# Mutations in a nanobody against a sponge death domain-containing protein

The target is a death domain-containing protein from Amphimedon queenslandica.

Target sequence: MKQKHVLSGDKELNLDAVTRIFGSSAHHYMLIGNGLGVRTADLMPIPGTADINSRYVFQRWFEANRNISWNTLIKLCDNYPDELGKAKSELLKYIGQSPDSASSDTQQLPN

Starting nanobody, numbered sequentially along the chain: QVQLQESGGGLVQAGGSLRLSCAASGSLSSIILAGWYRQAPGKEREFVATIRDSGRTYYADSVKGRFTISRDNAKNTVYLQMNSLKPEDTAVYYCAVVATDPRRPSIRVRYWGQGTQVTVSS

Predicted structure:
């Protein structure tokens, strides 16, 4: 019997996933980087390259290997609702919040 | 691993032209962005021109209409044609590319050349 999702199942936290989830918010890469504690000052704001810079931010976040979790990204989005509201919507859709039962643990909201 | 070598710099009179070349070598599976940047003495490095894998180009306002970026994928070379040169174009010109890492294709890496001097005399 084969384990369908040996690593983390359908909702693996990886570079391609976060790049897609934050695709519409890529122009906020400096804000995202500052919120994730990774440097952005060397990323030049060249027209048409926000997607490249955003991917670098997440690449650096994974390489730093600190607080790598969906909850970290949810907290980031919650700190910047005007800028990252759409990203939060895409994030929650991607992780497929626990169905239904109206469980608040699906959000893991702080009290 | 990618290595970049710029060439074509030199001394030229105002109004003249130069063509810079940036030859990329190494494991070049996919160049996503290529560009030219410059740094004059005592100033910050500034964006000059970029070209994406789609062929879309972008230029700094100070060089629009005078400079043209292009690439030759068969030679893995990026060019900057600089026309109507002015003394304020004097700088060290750097090539840079963003490419995929062939050993880790999801990873993007930026590579810089060592620079080539362009001096425009009045």
């Amino acid at each position: 019997m084969k384990q369908k999702h040996v690593l983390s199942g359908d909702k693996e936290l990886n570079l391609d996933a976060v790049t897609r989830i934050f695709g519409s918010s890529a122009h906020h890469y400096m804000l995202i980087g500052n919120g994730l504690g990774v440097r952005t000052a060397d990323l030049m704001p060249i027209p048409g390259t926000a997607d490249i810079n955003s991917r670098y931010v997440f690449q650096r976040w994974f390489e730093a290997n600190r607080n790598i979790s969906w909850n970290t990204l949810i907290k980031l989005c919650d700190n910047y609702p005007d800028e990252l509201g759409k990203a939060k919507s895409e994030l929650l859709k991607y992780i497929g919040q626990s169905p239904d039962s109206a469980s608040s643990d699906t959000q893991q909201l702080p009290n | 691993q990618v290595q970049l070598q710029e060439s074509g710099g030199g001394l030229v009179q105002a109004g003249g032209s130069l063509r810079l070349s940036c030859a990329a070598s190494g494991s070049l599976s996919s160049i996503i962005l290529a560009g030219w940047y410059r740094q004059a003495p005592g100033k910050e490095r500034e964006f000059v021109a970029t070209i994406r894998d789609s062929g879309r180009t972008y230029y700094a306002d100070s060089v629009k209409g005078r400079f043209t970026i292009s690439r030759d994928n068969a030679k893995n070379t990026v060019y900057l044609q600089m026309n109507s040169l002015k003394p304020e174009d004097t700088a060290v010109y750097y090539c840079a590319v963003v490419a995929t890492d062939p050993r880790r294709p999801s990873i993007r890496v930026r590579y810089w050349g060592q620079g080539t001097q362009v001096t425009v005399s009045s």

All structures and outcomes here come from computational prediction, not laboratory measurement.

## R52Y and Y58W

The variant with R to Y at position 52 and Y to W at position 58, both in CDR2, is predicted to bind far less tightly than the starting design, the initial baseline. In the baseline, binder R52 forms a salt bridge with target D51 and a hydrogen bond to the target G48 backbone, while binder Y58 rests against target P47 and G48. The variant has no reliable pose, and the two effects cannot be separated.

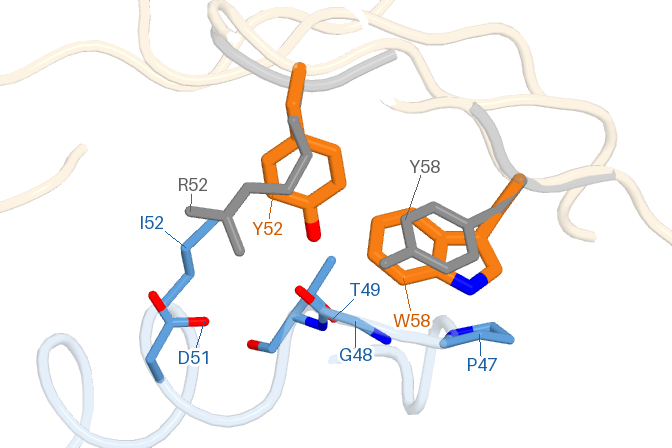
R52Y and Y58W overlaid on the baseline pose near target P47, G48, T49, D51 and I52, with old side chains gray, new ones orange and target residues blue. Here and below, any dashes link polar atoms that lie close in one sampled model; the text follows the consensus of the predictions, so the two can differ.

## R52I and S106K

With R to I at position 52 and S to K at position 106, the nanobody probably binds much less strongly. No dependable pose emerges. Isoleucine cannot form the salt bridge to target D51. Binder S106, in CDR3, hydrogen-bonds through its backbone to target R55, so lysine here could also bring like charges together.

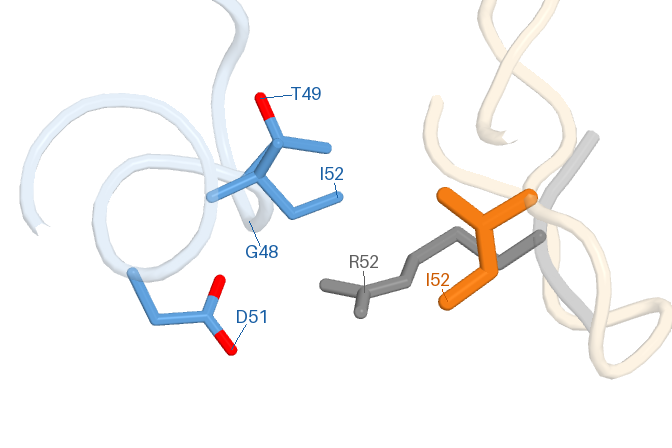
R52I beside target G48, T49, D51 and I52.

## Y58H and R110G

Against the baseline, Y to H at position 58 with R to G at position 110 gives far weaker predicted binding. The variant cannot be placed with confidence. Histidine offers target P47 and G48 a smaller, more polar ring, while glycine removes a side chain that lies against target Y56 and may loosen CDR3. Either could be responsible.

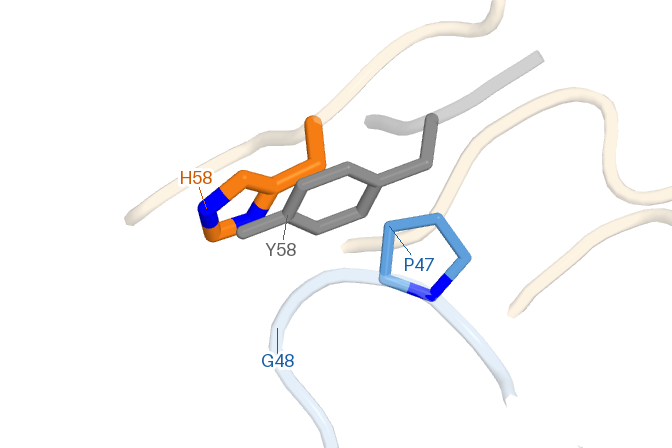
Y58H beside target P47 and G48.

## L33D and R52Y

Combining L to D at position 33 with R to Y at position 52 brings a large loss in computed affinity. Binder L33, in CDR1, contacts target T49 and I52, and aspartate would put a charge against that uncharged patch. The salt bridge to target D51 is again forfeited. With no trustworthy pose, neither mutation can be singled out.

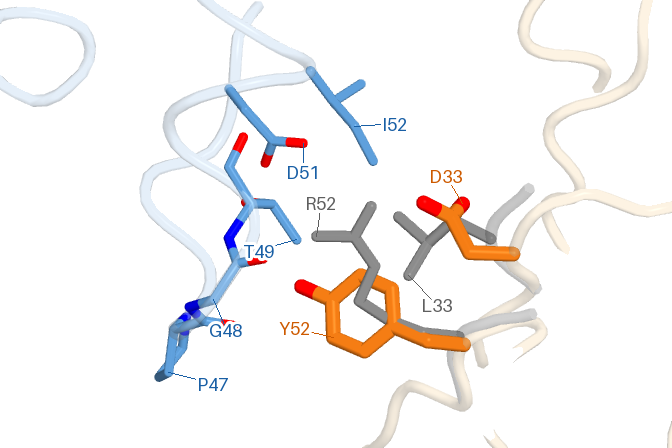
R52Y and L33D overlaid on the baseline pose near target P47, G48, T49, D51 and I52.

## R52G

The variant carrying only R to G at position 52 is predicted to bind far less tightly than the baseline. It has no convincing pose. Removing this one side chain is enough, which suggests that the arginine anchors the binder at target D51 and G48. Its loss could also account for the earlier tyrosine and isoleucine results.

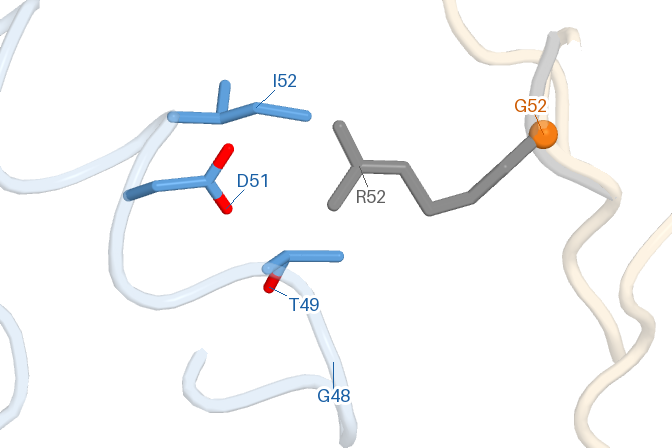
R52G overlaid on the baseline pose near target G48, D51 and I52.

## V98L and R108W

With V to L at position 98 and R to W at position 108, both in CDR3, the nanobody probably binds about as strongly as before. Binder R108 lies against target R55 and Y56, close to the like charge of R55. Tryptophan removes that repulsion, contacts target I52 and R55, and retains a backbone hydrogen bond to target Q59. However, binder L98 only grazes target I52 and Y56, whereas valine sits firmly on I52, and binder R110 loses its backbone hydrogen bond to Y56. Gains and losses may cancel, and the baseline stands.

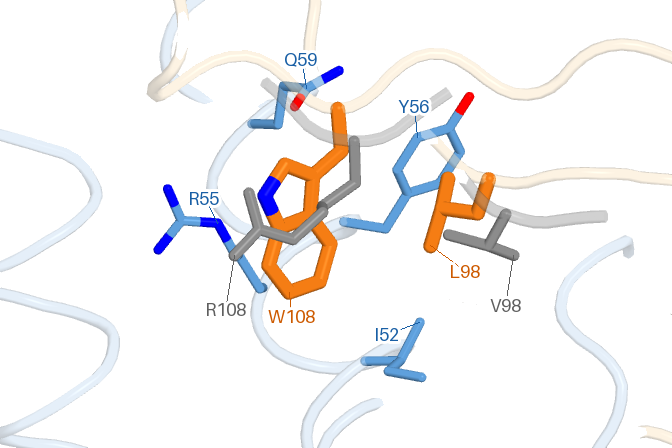
R108W and V98L beside target I52, R55, Y56 and Q59.

## I32M

Relative to the baseline, I to M at position 32 gives weaker predicted binding. The isoleucine, in CDR1, just brushes target I52, and methionine makes no consistent contact with the target. So small a contact hardly explains the result, though the branched side chain may help shape the loop.

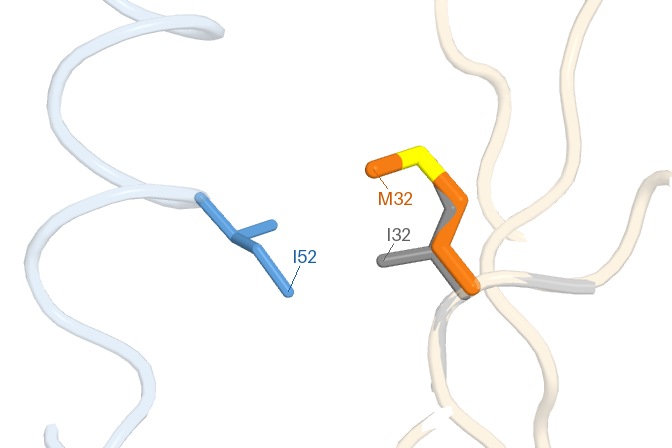
I32M beside target I52.

## R108F

Changing R to F at position 108 brings a gain in computed affinity. Phenylalanine keeps the contacts with target R55 and Y56 and the backbone hydrogen bond to target Q59, and it also reaches target I52. The likely benefit is that a neutral, hydrophobic ring covers this helical surface without repelling R55. This variant becomes the baseline.

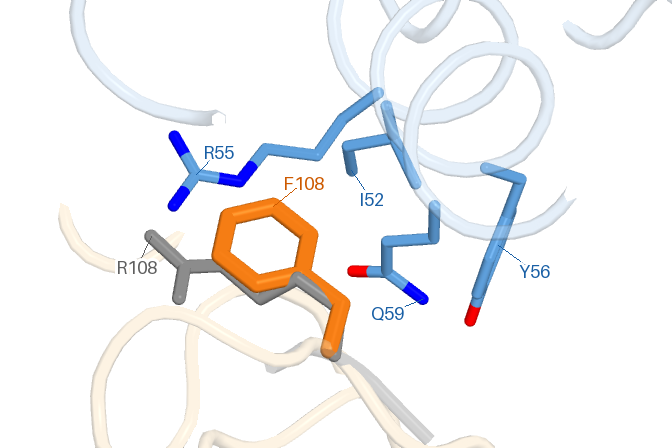
R108F beside target I52, R55, Y56 and Q59.

## F108L

The variant with F to L at position 108 is predicted to bind about as tightly as the baseline. Leucine touches the same target residues, I52, R55 and Y56, and preserves the backbone hydrogen bond to Q59. An aromatic ring therefore seems unnecessary if a hydrophobic side chain has enough reach. Phenylalanine is retained.

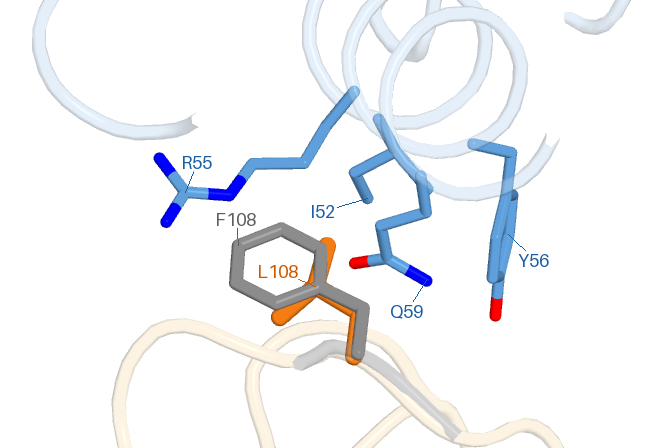
F108L beside target I52, R55, Y56 and Q59.

## Y58F and F108G

With Y to F at position 58 and F to G at position 108, the nanobody probably binds much less strongly. Its pose is uncertain. Position 58 loses only a hydroxyl, whereas position 108 loses the entire side chain covering target I52, R55 and Y56. The latter is the more plausible cause, but the pair does not establish it.

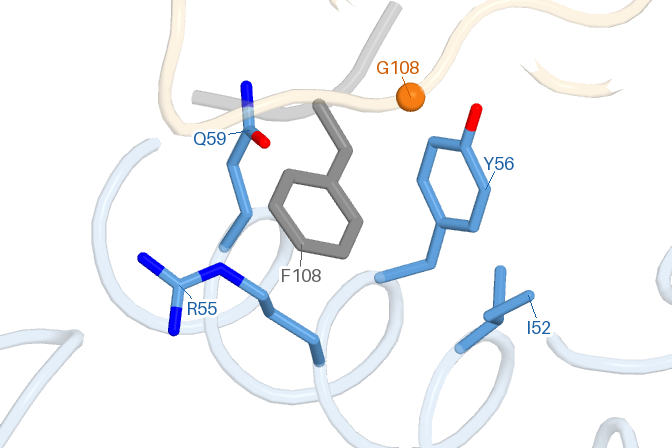
F108G beside target I52, R55, Y56 and Q59.

## R52D

Compared with the baseline, R to D at position 52 gives far weaker predicted binding. No reliable pose is found. Aspartate would face target D51 with a like charge in place of a salt bridge. Since neutral replacements also fare badly, losing the arginine may be explanation enough.

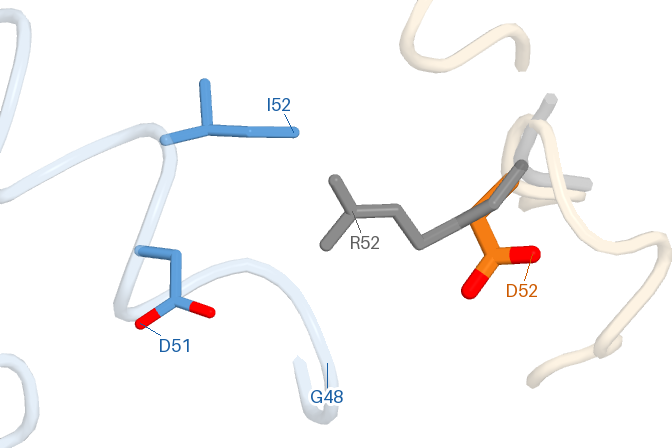
R52D beside target G48, D51 and I52.

## F108Y and R110P

Pairing F to Y at position 108 with R to P at position 110 yields a gain in computed affinity. Tyrosine holds the contacts with target I52 and R55 and the backbone hydrogen bond to Q59, though not the contact with Y56. Binder P110 sits against target Y56, which R110 only skims in this baseline. Proline rings often stack well on aromatic residues and may stiffen a loop, but neither mutation is isolated here. Both enter the baseline.

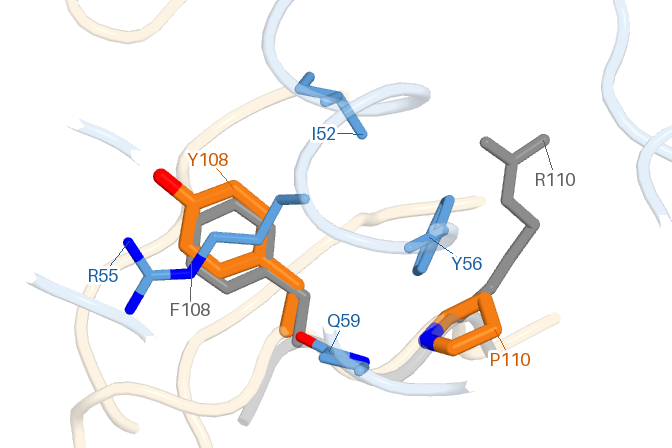
F108Y and R110P beside target I52, R55, Y56 and Q59.

## L33N and S106E

The variant with L to N at position 33 and S to E at position 106 is predicted to bind more tightly than the baseline. Binder N33 keeps the contact with target I52 but gives up T49. Binder E106 retains the backbone hydrogen bond to target R55 and adds contact with target L15. Its negative charge may suit the neighborhood of R55, although no salt bridge appears. Elsewhere, binder V98 settles against target I52 and framework W112 against target M44, suggesting a closer overall fit. The two mutations are carried forward together, their separate contributions unknown.

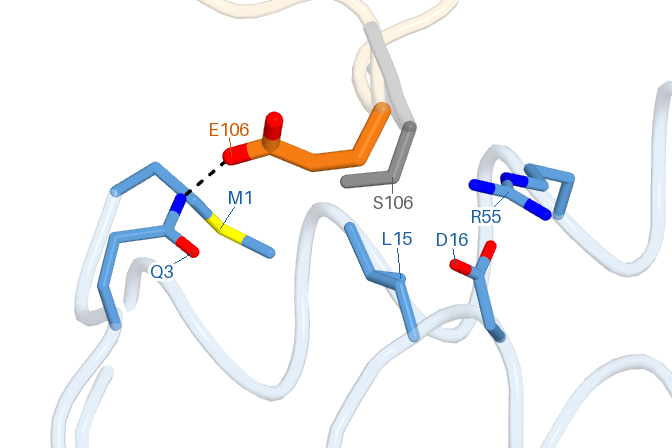
S106E beside target M1, Q3, L15, D16 and R55.

## I107K and Y108M

With I to K at position 107 and Y to M at position 108, the nanobody probably binds much less strongly. Binder K107 gains a salt bridge to target E63 but loses the isoleucine's packing against target M1 and Q59. Methionine reproduces the contacts of binder Y108, which in this baseline again include target Y56. This points tentatively to position 107, where an exposed ion pair may not repay the lost packing.

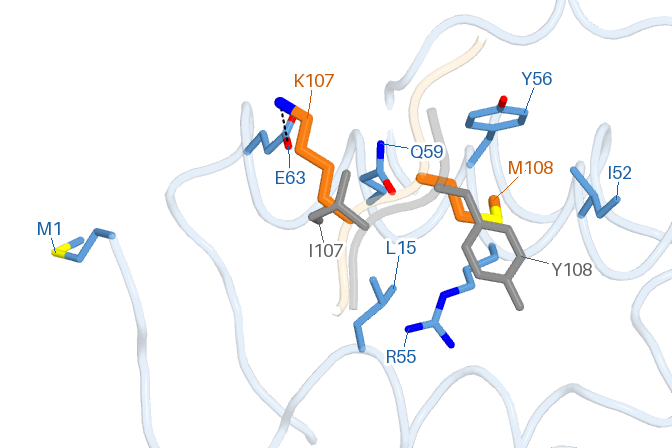
Y108M and I107K beside target M1, L15, I52, R55, Y56, Q59 and E63.

## Y108V

Against the baseline, Y to V at position 108 gives far weaker predicted binding. Valine still meets target R55 and Y56 and keeps the backbone hydrogen bond to Q59, but it no longer reaches target I52. Binder E106 loses its backbone hydrogen bond to R55, while binder I107 picks up target L15. Valine, shorter than leucine and branched next to the backbone, may both underfill the site and shift the loop.

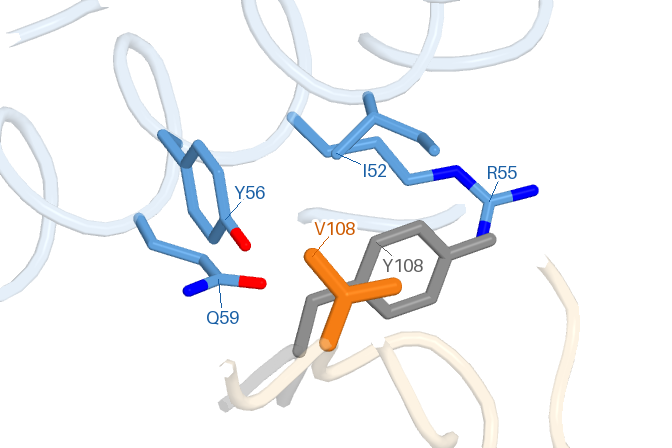
Y108V beside target I52, R55, Y56 and Q59.

## N33K

Changing N to K at position 33 brings a large loss in computed affinity. Lysine still touches target I52, but contacts disappear elsewhere: binder F47 with target P47, binder V98 with target I52, and binder W112 with target M44. A long, charged side chain may unseat the binder at a spot that accommodates leucine or asparagine.

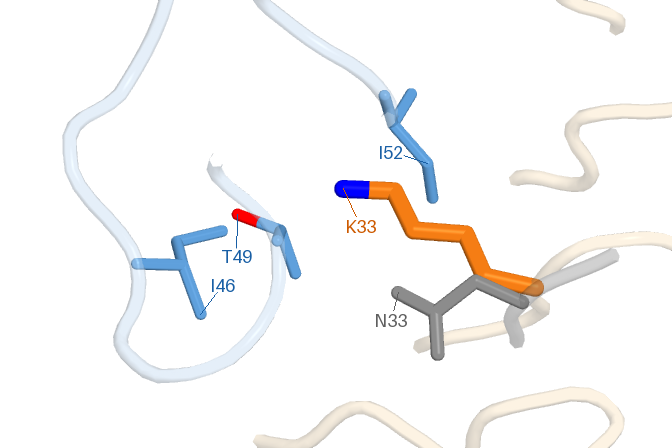
N33K beside target I46, T49 and I52.

## Final design

The best design carries L33N, S106E, R108Y and R110P. It is predicted to bind far more tightly than the starting nanobody, with a confidently modelled interface.

Final sequence: QVQLQESGGGLVQAGGSLRLSCAASGSLSSIINAGWYRQAPGKEREFVATIRDSGRTYYADSVKGRFTISRDNAKNTVYLQMNSLKPEDTAVYYCAVVATDPRRPEIYVPYWGQGTQVTVSS

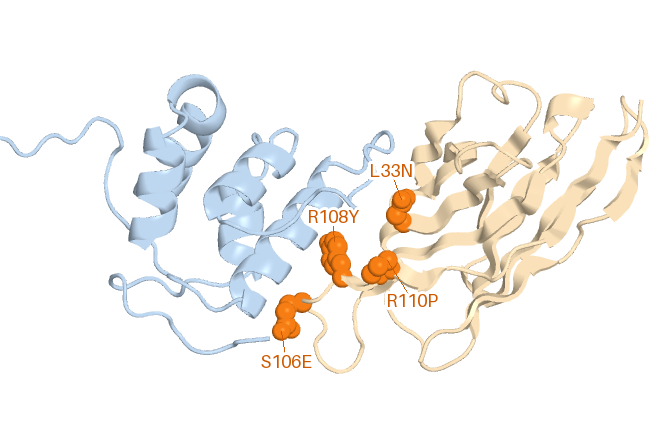
The final complex, with the target pale blue, the binder pale orange and side chains that differ from the start as orange spheres.

## What the predictions favor

The predictions favor arginine at binder position 52, paired with target D51 and the G48 backbone. Every replacement tried, alone or in combination, leaves the pose uncertain. Nearby, binder Y37, F47, Y58 and W112 cover the target loop residues M44, I46, P47 and G48 with aromatic side chains, although none is tested alone.

On the target helix bearing I52, R55, Y56 and Q59, binder position 108 does best with a sizeable, uncharged side chain that reaches I52, such as phenylalanine, leucine or tyrosine. Those contacts do not guarantee a gain, as the paired tryptophan and methionine variants show. Binder I32, N33 and V98 also gather around target I52, while E106 meets target L15, I107 meets M1 and Q59, and P110 meets Y56. Support for N33, E106, Y108 and P110 comes from paired mutations.

The predictions argue against replacing binder R52, and against arginine or valine at position 108, lysine at 33 and methionine at 32. Less certainly, they disfavor glycine at 108 and trading the packing of I107 for a salt bridge.